Designing a minibinder against a PIN domain-containing protein

The target is a PIN domain-containing protein from Bacteroidota, and the sequence used may be one domain of it.

Target sequence: MYLEYFQSKVTQSKFKKKCAMSGIDFLADTNFLIFTSQKNPIVEPFLDYNIGISFISEMELLGVFSISKNQKNSMQSIINECFVIEMSAEIKKKAIQIKQKHKLKLPDSIIAATAILYNLPFITSHTDFKNIKDLNLIFIEQ

Starting minibinder, the first working design: MSDELKVYPLKALLDALNNARTKQMVLGHKRLFDKFVERNPSDDPEVLKEVKKIEDKIAELEEKFKDQ

Modelled complex:
Amino acid sequence: MYLEYFQSKVTQSKFKKKCAMSGIDFLADTNFLIFTSQKNPIVEPFLDYNIGISFISEMELLGVFSISKNQKNSMQSIINECFVIEMSAEIKKKAIQIKQKHKLKLPDSIIAATAILYNLPFITSHTDFKNIKDLNLIFIEQ
Amino acid sequence: MSDELKVYPLKALLDALNNARTKQMVLGHKRLFDKFVERNPSDDPEVLKEVKKIEDKIAELEEKFKDQ
Repeated sequence: MYLEYFQSKVTQSKFKKKCAMSGIDFLADTNFLIFTSQKNPIVEPFLDYNIGISFISEMELLGVFSISKNQKNSMQSIINECFVIEMSAEIKKKAIQIKQKHKLKLPDSIIAATAILYNLPFITSHTDFKNIKDLNLIFIEQ
Repeated sequence: MSDELKVYPLKALLDALNNARTKQMVLGHKRLFDKFVERNPSDDPEVLKEVKKIEDKIAELEEKFKDQ
């Protein structure tokens, strides 16, 4: 009984994640969420969407040296409004290919690979992404 | 959202469409555009001008990439 209940819960969670992937409108980078936390008007038109982020962005936002309790709680609340996309073998393979062709740091290569593999528009202010041909880029700037 | 604030994201979407290289890229931008227009209706001439530019560009790209 408890094992069936537990496996039913795991299956239901996996099904929700699959449905959420089909409902994601765009992938945002780490700086997009920083702008959100600062209430920067540059991101305001994009907040009424189903926003995906890479697990890399979650790590970058929460993994700040000496992060304050208030900053952590505020950022966690914003992250909880997003769909976090985890690493996969396919993302890793694509990120390696991107790094072989482009001067991107490893975190950015994983984020770009995620957007490409899921065919998501990618909203960023970071100019280093402009040269990646397979990336469906929406560039925003102040 | 004020009509002035609507012009900025529409220009960003048009720029993204100008760089779209595949049918799937156009589809992604079109879905964002359609939701934006549905949620931010406007009679402002500057907003309508940008909306028309995007509609025309999508039609052009859909024809260009129809065989992909």

Nothing here was tested in a laboratory: the structures are modelled, and every effect on binding is a model's prediction.

Would G28N be a gain or a loss for binding to the target?

Prediction: A loss, and a large one, so the working design stays as it is. G28 sits in the binder's second helix, where it only grazes the target's P121 and N136. In the model, N28 gains a side-chain hydrogen bond to the backbone of the target's N119 and rests against P121. Elsewhere, the binder's M25 loses its backbone hydrogen bond to N136, and L32 loses contact with F26. A likely reason is size: glycine has no side chain, and asparagine needs room that this close approach may not offer.

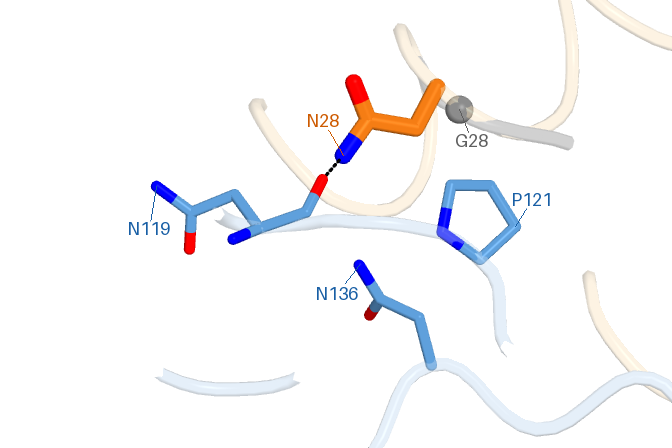
Close-up of G28N, with the old side chain gray, the new one orange and the target's N119, P121 and N136 blue. Throughout, dashed lines are the polar contacts of just the one model drawn; the description keeps to bonds found in a majority of the models.

Could you please describe how the M25K variant fares against the target compared with the working design?

Prediction: It fares far worse, and M25 is kept. In the working design this second-helix methionine lies against the target's D134 and N136, and its backbone also hydrogen-bonds to N136. The model finds no reliable placement for the lysine variant, so its new contacts can't be read. Lysine could in principle attract the acidic D134, yet that doesn't rescue the design. One inference is that a charged end is a poor replacement for methionine's flexible, greasy one here.

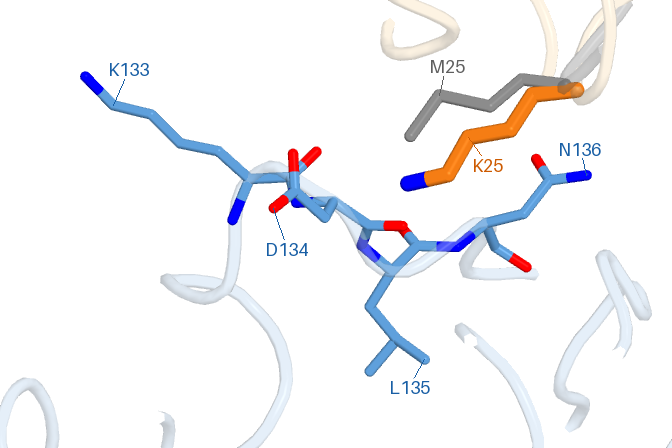
Close-up of M25K, with the variant laid onto the earlier design's pose and the target's K133, D134, L135 and N136 shown.

How would you describe the impact of Q24L on binding?

Prediction: Strongly negative, most likely, so Q24 remains. This residue is near the start of the second helix and makes only slight contact with two target asparagines, N119 and N136. With leucine, the modelled pose is too uncertain to say what replaces that contact. The two side chains are similar in size but not in polarity. Glutamine can hydrogen-bond with polar neighbors and leucine can't, which may be why the swap costs so much in such a polar spot.

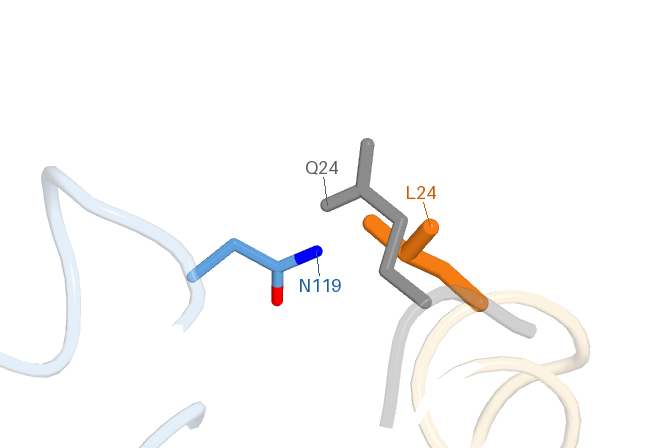
Close-up of Q24L, with the target's N119 shown.

Does A16S make this binder a weaker binder of the target?

Prediction: Yes, much weaker, and the working design is unchanged. A16 is in the first helix, where its small methyl group sits against the target's I138, a greasy residue in a strand. Serine is nearly the same size but carries a hydroxyl group. No trustworthy pose comes out of the model for this variant, so the explanation has to stay tentative: a polar group facing isoleucine is probably less welcome than a plain methyl.

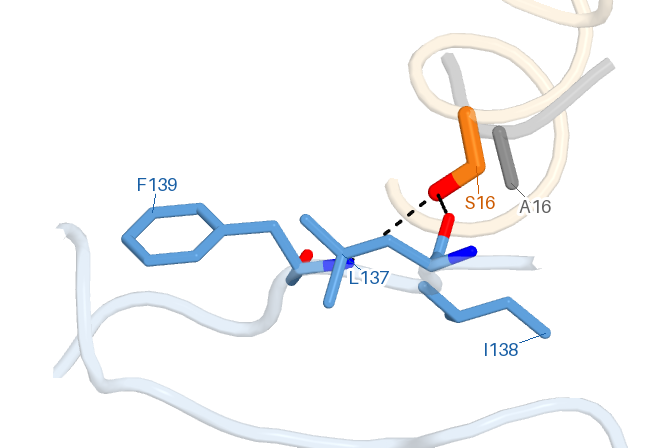
Close-up of A16S, with the target's L137, I138 and F139 shown.

Does A16L make this binder a better binder?

Prediction: No, a far worse one, and A16 stays. This is the same first-helix position beside the target's I138, now given a larger greasy side chain instead of a polar one. Leucine suits isoleucine chemically, so polarity can't be the objection this time. Bulk is the likelier one, since alanine may already fill the space available. Once more the model can't place the variant dependably, so a clash is a guess and not something seen.

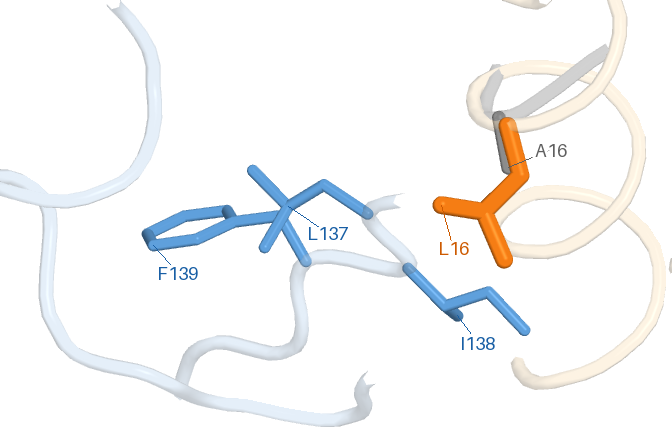
Close-up of A16L, with the variant laid onto the earlier design's pose and the target's L137, I138 and F139 shown.

What's the effect of N40K on binding to the target?

Prediction: Positive. The substitution is carried forward, and the working design now has K40. This position is in the loop after the second helix, and N40 has no lasting contact with the target. K40 comes just within reach of the target's E44 and P45, while the binder's M1 loses its contact with P45. The new contact is slight, so it explains the gain only in part. A reasonable inference is that lysine's positive charge is favorable near the acidic E44.

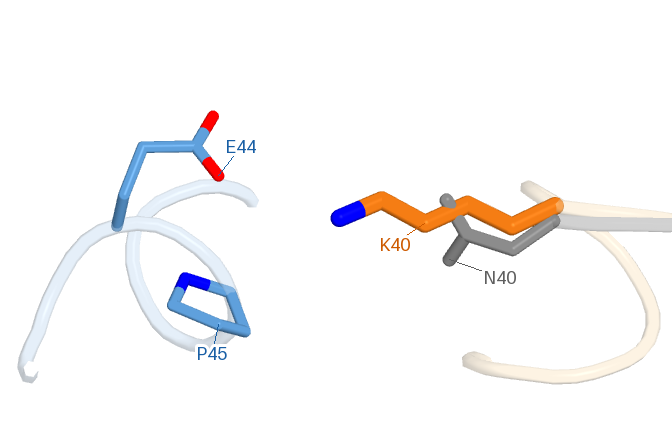
Close-up of N40K, with the target's E44 and P45 shown.

Would L13I be a gain or a loss for binding to the target?

Prediction: A large loss, so L13 is retained. Leucine and isoleucine are equally greasy, and at this first-helix position each makes the same light contact with the target's I138. The differences appear elsewhere. The backbone of Q24 gains a hydrogen bond to N119, but M25 loses both its contact with D134 and its backbone hydrogen bond to N136, and L32 moves off D25. Isoleucine's branch lies closer to the backbone, which may subtly change how the helix sits, though the local contact doesn't show it.

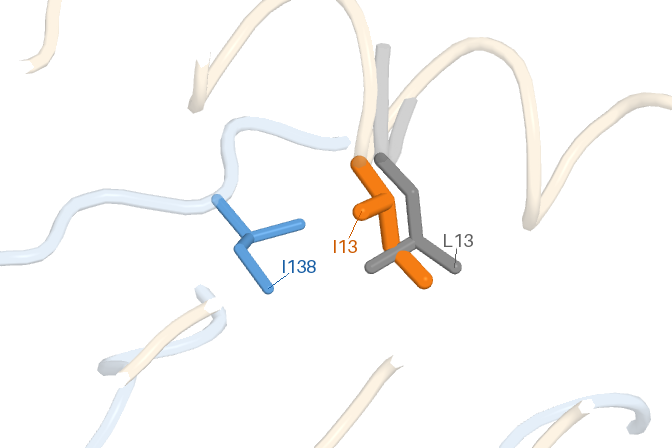
Close-up of L13I, with the target's I138 shown.

Could you please describe how the R21E variant fares against the target compared with the working design?

Prediction: It fares better, and E21 joins K40 in the working design. R21 is in the loop between the first two helices, pressed against the target's K133 although both are positively charged. E21 makes no lasting contact in this model, so the likely benefit is the removal of that repulsion. The other changes are mixed. F36 now touches F46 and Y49, and the backbone of Q24 bonds to N119, but H29 loses its hydrogen bond to N136, and L32 loses both its contact with Y49 and its backbone hydrogen bond there.

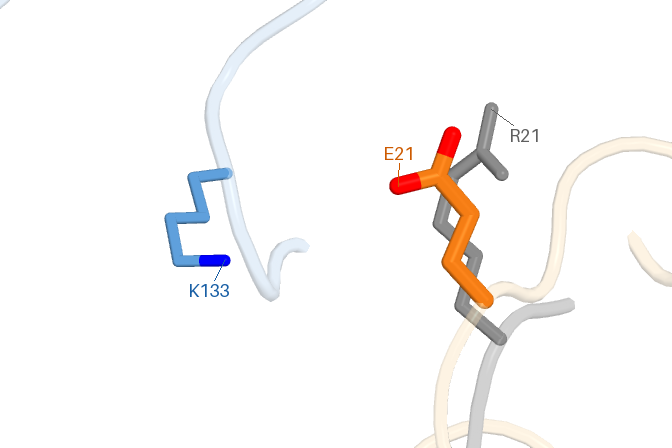
Close-up of R21E, with the target's K133 shown.

How would you describe the impact of R39M on binding?

Prediction: Strongly negative, most likely, and R39 is kept. Near the end of the second helix, R39 uses its side chain to hydrogen-bond to the backbone of the target's D48, and it also lies against Y49. M39 still touches both residues but can't make the hydrogen bond. Nearby, K40 picks up a salt bridge with D48 and gives up a hydrogen bond to the backbone of P45. The inference is that contact alone is not enough here, and that arginine's polar, charged end matters beside D48.

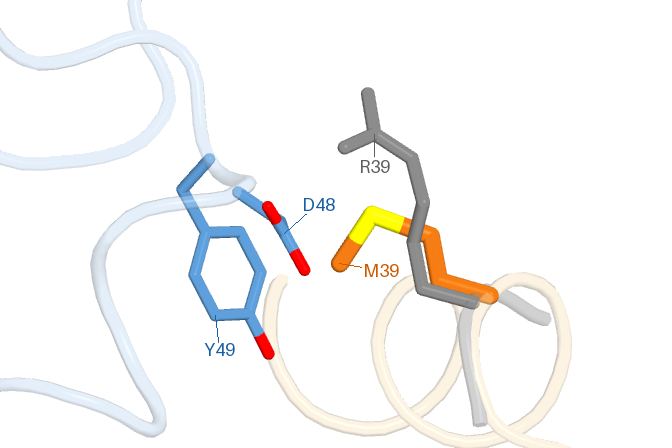
Close-up of R39M, with the old binder laid onto the new pose and the target's D48 and Y49 shown.

Does P9F make this binder a weaker binder of the target?

Prediction: No, a stronger one. F9 enters the working design alongside K40 and E21. Position 9 is early in the first helix, where proline already rests on the target's P45 and F46. Phenylalanine keeps both contacts and adds Y49, probably because its larger aromatic ring reaches further across this greasy patch. Around it, M1 regains P45, L5 meets E44, and Y8 switches its side-chain hydrogen bond from the backbone of E141 to that of I42. In exchange, Q24 loses its backbone hydrogen bond to N119, and L32 loses F26.

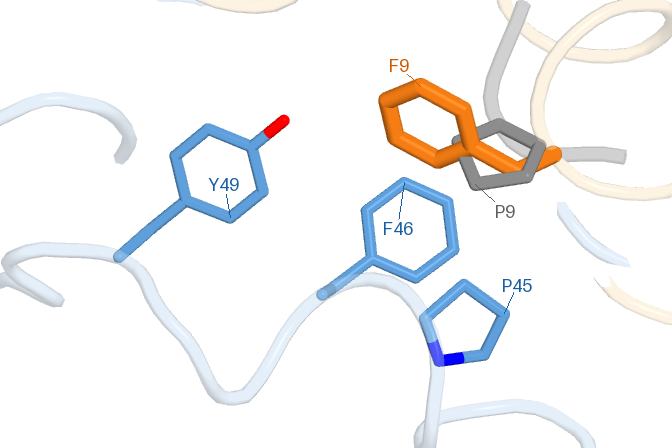
Close-up of P9F, with the target's P45, F46 and Y49 shown.

Does D56E make this binder a better binder?

Prediction: No, it's no different, and D56 stays in the working design. This residue is in the third helix, away from the interface, and neither the aspartate nor the glutamate has any lasting contact with the target. The substitution also keeps the negative charge and only lengthens the side chain slightly. With no contact at stake and the charge preserved, little change is what one would expect.

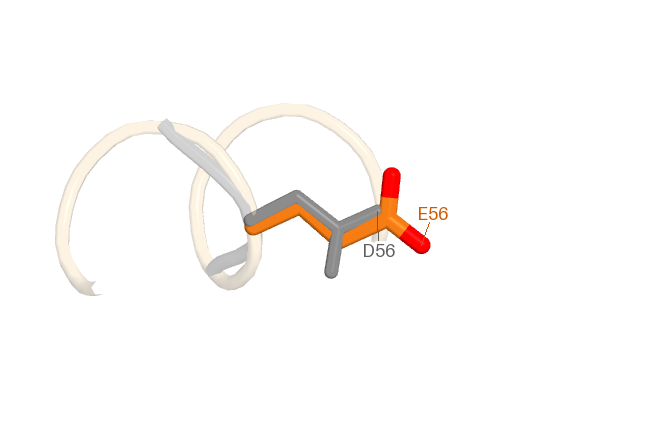
Close-up of D56E, where no target residue is close enough to be drawn.

What's the effect of L32F on binding to the target?

Prediction: Negative, and strongly so; L32 remains. In the middle of the second helix, L32 touches the target's D25, Y49 and P121, and its backbone hydrogen-bonds to Y49. F32 turns to a greasier set, F26, F46, Y49, I123 and I138, but its own backbone hydrogen bond is gone. F36 and Q24 gain backbone hydrogen bonds, to Y49 and N119, while Y8 loses its bond to the backbone of I42 and its contact with P45, and F9 loses Y49. The larger ring probably forces neighbors to shift, so more greasy contact here doesn't mean better predicted binding.

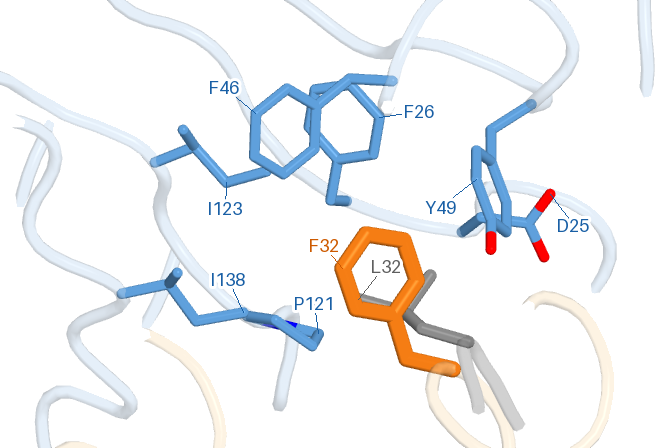
Close-up of L32F, with the target's D25, F26, F46, Y49, P121, I123 and I138 shown.

Would L32Y be a gain or a loss for binding to the target?

Prediction: A loss, again a large one, and leucine keeps its place. Tyrosine brings an aromatic ring to the same second-helix position, plus a hydroxyl group. The leucine it replaces contacts D25, Y49 and P121 and holds a backbone hydrogen bond to Y49. What tyrosine does instead is unclear, because the model doesn't commit to a pose. Like phenylalanine, it is bulkier than leucine, so lack of room is a reason that would fit both variants.

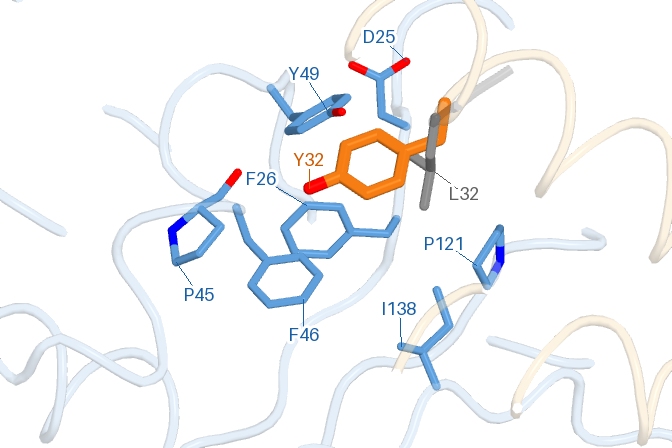
Close-up of L32Y, with the variant laid onto the earlier design's pose and the target's D25, F26, P45, F46, Y49, P121 and I138 shown.

Could you please describe how the F36W variant fares against the target compared with the working design?

Prediction: It fares worse, by a clear but not extreme margin, so F36 stays. In the second helix, F36 just reaches the target's Y49, and W36 does no more than that. The visible losses are elsewhere: L5 no longer touches E44, H29 moves off P121, and R31 loses its side-chain hydrogen bond to the backbone of S22. Tryptophan's extra bulk may disturb these neighbors while earning nothing new from Y49.

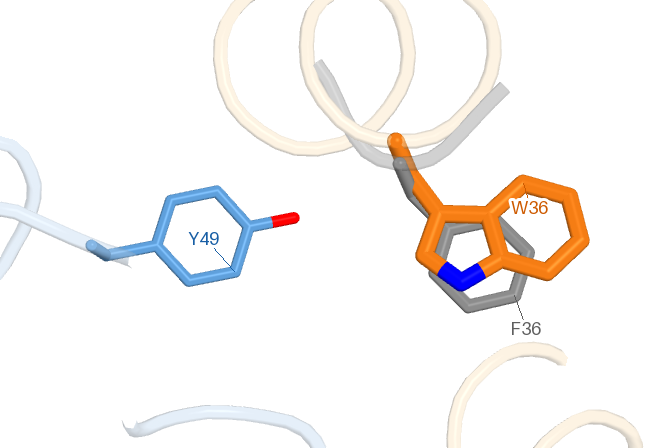
Close-up of F36W, with the target's Y49 shown.

How would you describe the impact of F9L on binding?

Prediction: Strongly negative, most likely, so F9 is kept. L9 still rests on the target's P45 and F46 in this part of the first helix, but it no longer reaches Y49. Y8 returns to bonding with the backbone of E141 instead of I42 and loses P45, and L5 loses E44. L32 regains F26, and the backbone of F36 bonds to Y49, without making up the difference. Leucine is greasy but smaller and not aromatic, which suggests that the ring itself is useful at this position.

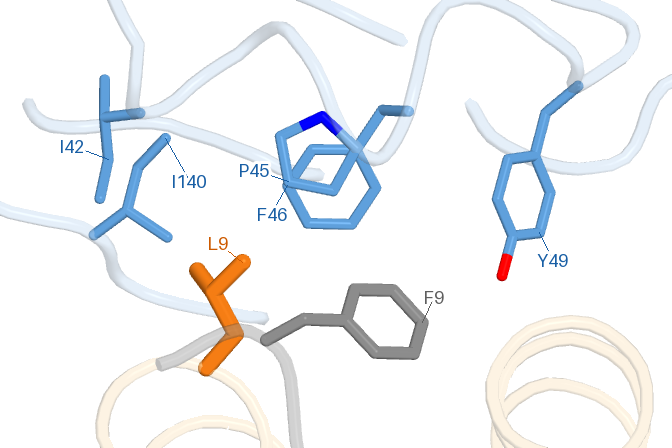
Close-up of F9L, with the target's I42, P45, F46, Y49 and I140 shown.

Does F36Q make this binder a weaker binder of the target?

Prediction: No, binding is about unchanged, and the working design keeps F36. Here a greasy ring gives way to a polar chain, and Q36 forms a hydrogen bond with the target's Y49 where F36 had only a light touch. That new bond may offset the lost ring. R31 again loses its hydrogen bond to the backbone of S22, as it does with W36, so that loss alone is unlikely to explain why tryptophan fares worse.

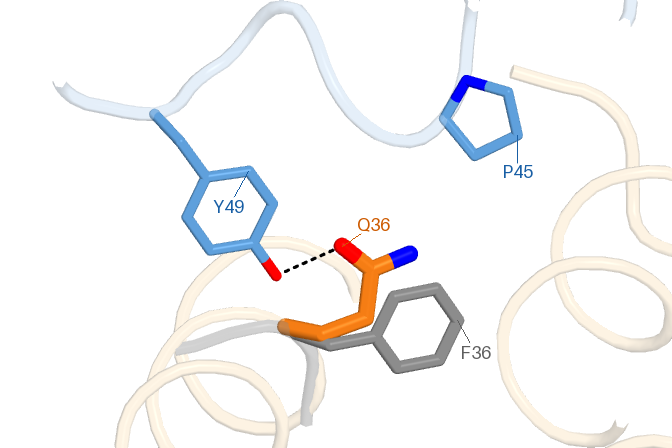
Close-up of F36Q, with the target's P45 and Y49 shown.

Does L13K make this binder a better binder?

Prediction: No, a far worse one, and L13 stays. The leucine in the first helix has only light contact with the target's I138, and lysine would bring a long, positively charged chain to that greasy neighbor. The charge is a likely reason for the loss. The model gives no dependable pose for the variant, so where the lysine would go is unknown. Since isoleucine also fares far worse here, a greasy side chain alone doesn't satisfy this position either.

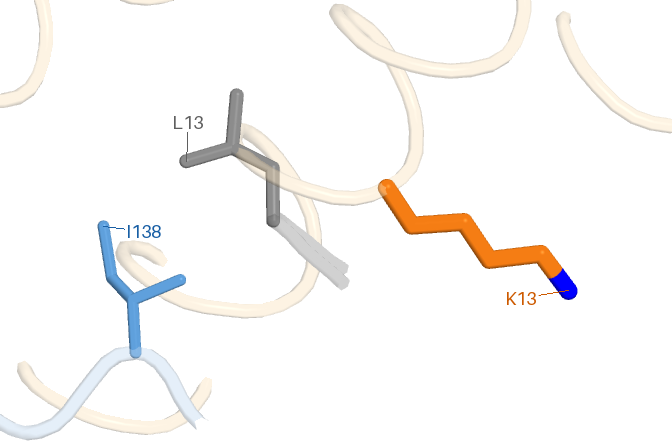
Close-up of L13K, with the variant laid onto the earlier design's pose and the target's I138 shown.

What's the effect of R31G on binding to the target?

Prediction: Negative, and by a wide margin; R31 is retained. From the second helix, the arginine side chain hydrogen-bonds to the backbone of the target's S22 and forms a salt bridge with D25. Glycine has no side chain and so can do neither, which is the simplest explanation for the loss. The model doesn't settle on a pose for the variant, so any wider rearrangement can't be described.

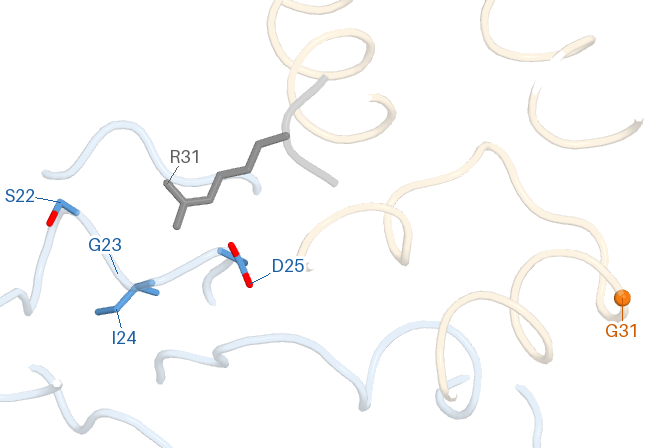
Close-up of R31G, with the variant laid onto the earlier design's pose and the target's S22, G23, I24 and D25 shown.

Would Y8E be a gain or a loss for binding to the target?

Prediction: Neither one, and Y8 stays in the working design. This is surprising from the contacts. In the first helix, Y8 touches the target's I42, P45 and I140, and its side chain hydrogen-bonds to the backbone of I42. E8 keeps none of this. M1 gains contact with E44, which seems too little to compensate, and F9 loses Y49. The contacts don't explain the even result. They do warn against crediting F9's benefit to its Y49 contact alone.

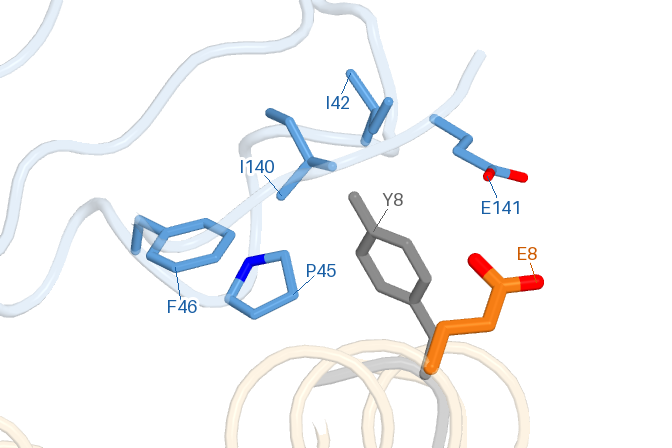
Close-up of Y8E, with the target's I42, P45, F46, I140 and E141 shown.

Which design comes out best overall?

Prediction: The starting design with N40K + R21E + P9F, which is expected to bind far better than the start. Each substitution was judged singly, on top of those already accepted. In the final model, E21 forms a salt bridge with the target's K133, K40 forms one with D48, and F9 covers P45, F46 and Y49.

Final design: MSDELKVYFLKALLDALNNAETKQMVLGHKRLFDKFVERKPSDDPEVLKEVKKIEDKIAELEEKFKDQ

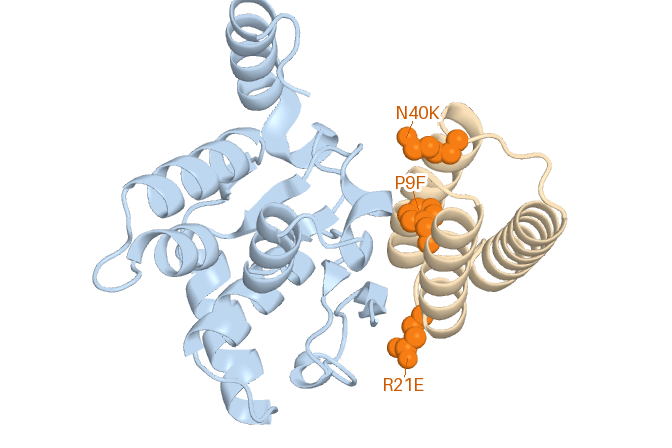
The whole final complex, with the target pale blue, the binder pale orange and the side chains that differ from the start as orange spheres.

What does this target want from a binder?

Prediction: Above all, side chains matched to each small region of its surface. Around P45, F46 and Y49, the predictions favor an aromatic ring at position 9, where phenylalanine does better than both proline and leucine. Beside I138, they favor alanine at position 16, with serine and leucine both costly, and leucine at position 13, with isoleucine and lysine both costly.

Charge should complement the target. Near K133 a negative residue at position 21 is favored over a positive one, and near E44 and D48 a lysine at position 40 is favored over asparagine. Arginine is favored at position 31, facing S22 and D25, and at position 39, facing D48. Only one replacement was tried at each of these four positions, so other side chains might also serve.

The middle of the second helix looks the least forgiving. The predictions favor leucine at position 32 over larger aromatic rings, glycine at 28 over asparagine, methionine at 25 over lysine, and glutamine at 24 over leucine. The things to avoid are added bulk where the helix runs close to the target, polar or charged groups facing I138, and positive charge beside K133.

Some positions leave more freedom. Position 8 accepts glutamate and position 36 accepts glutamine with little predicted change, although tryptophan at 36 is worse. D56 lies outside the interface, and changing it to glutamate makes no predicted difference. H29 and K35 also make contacts in the final model, with N136 and D25 among others, but they were never varied, so their importance remains open.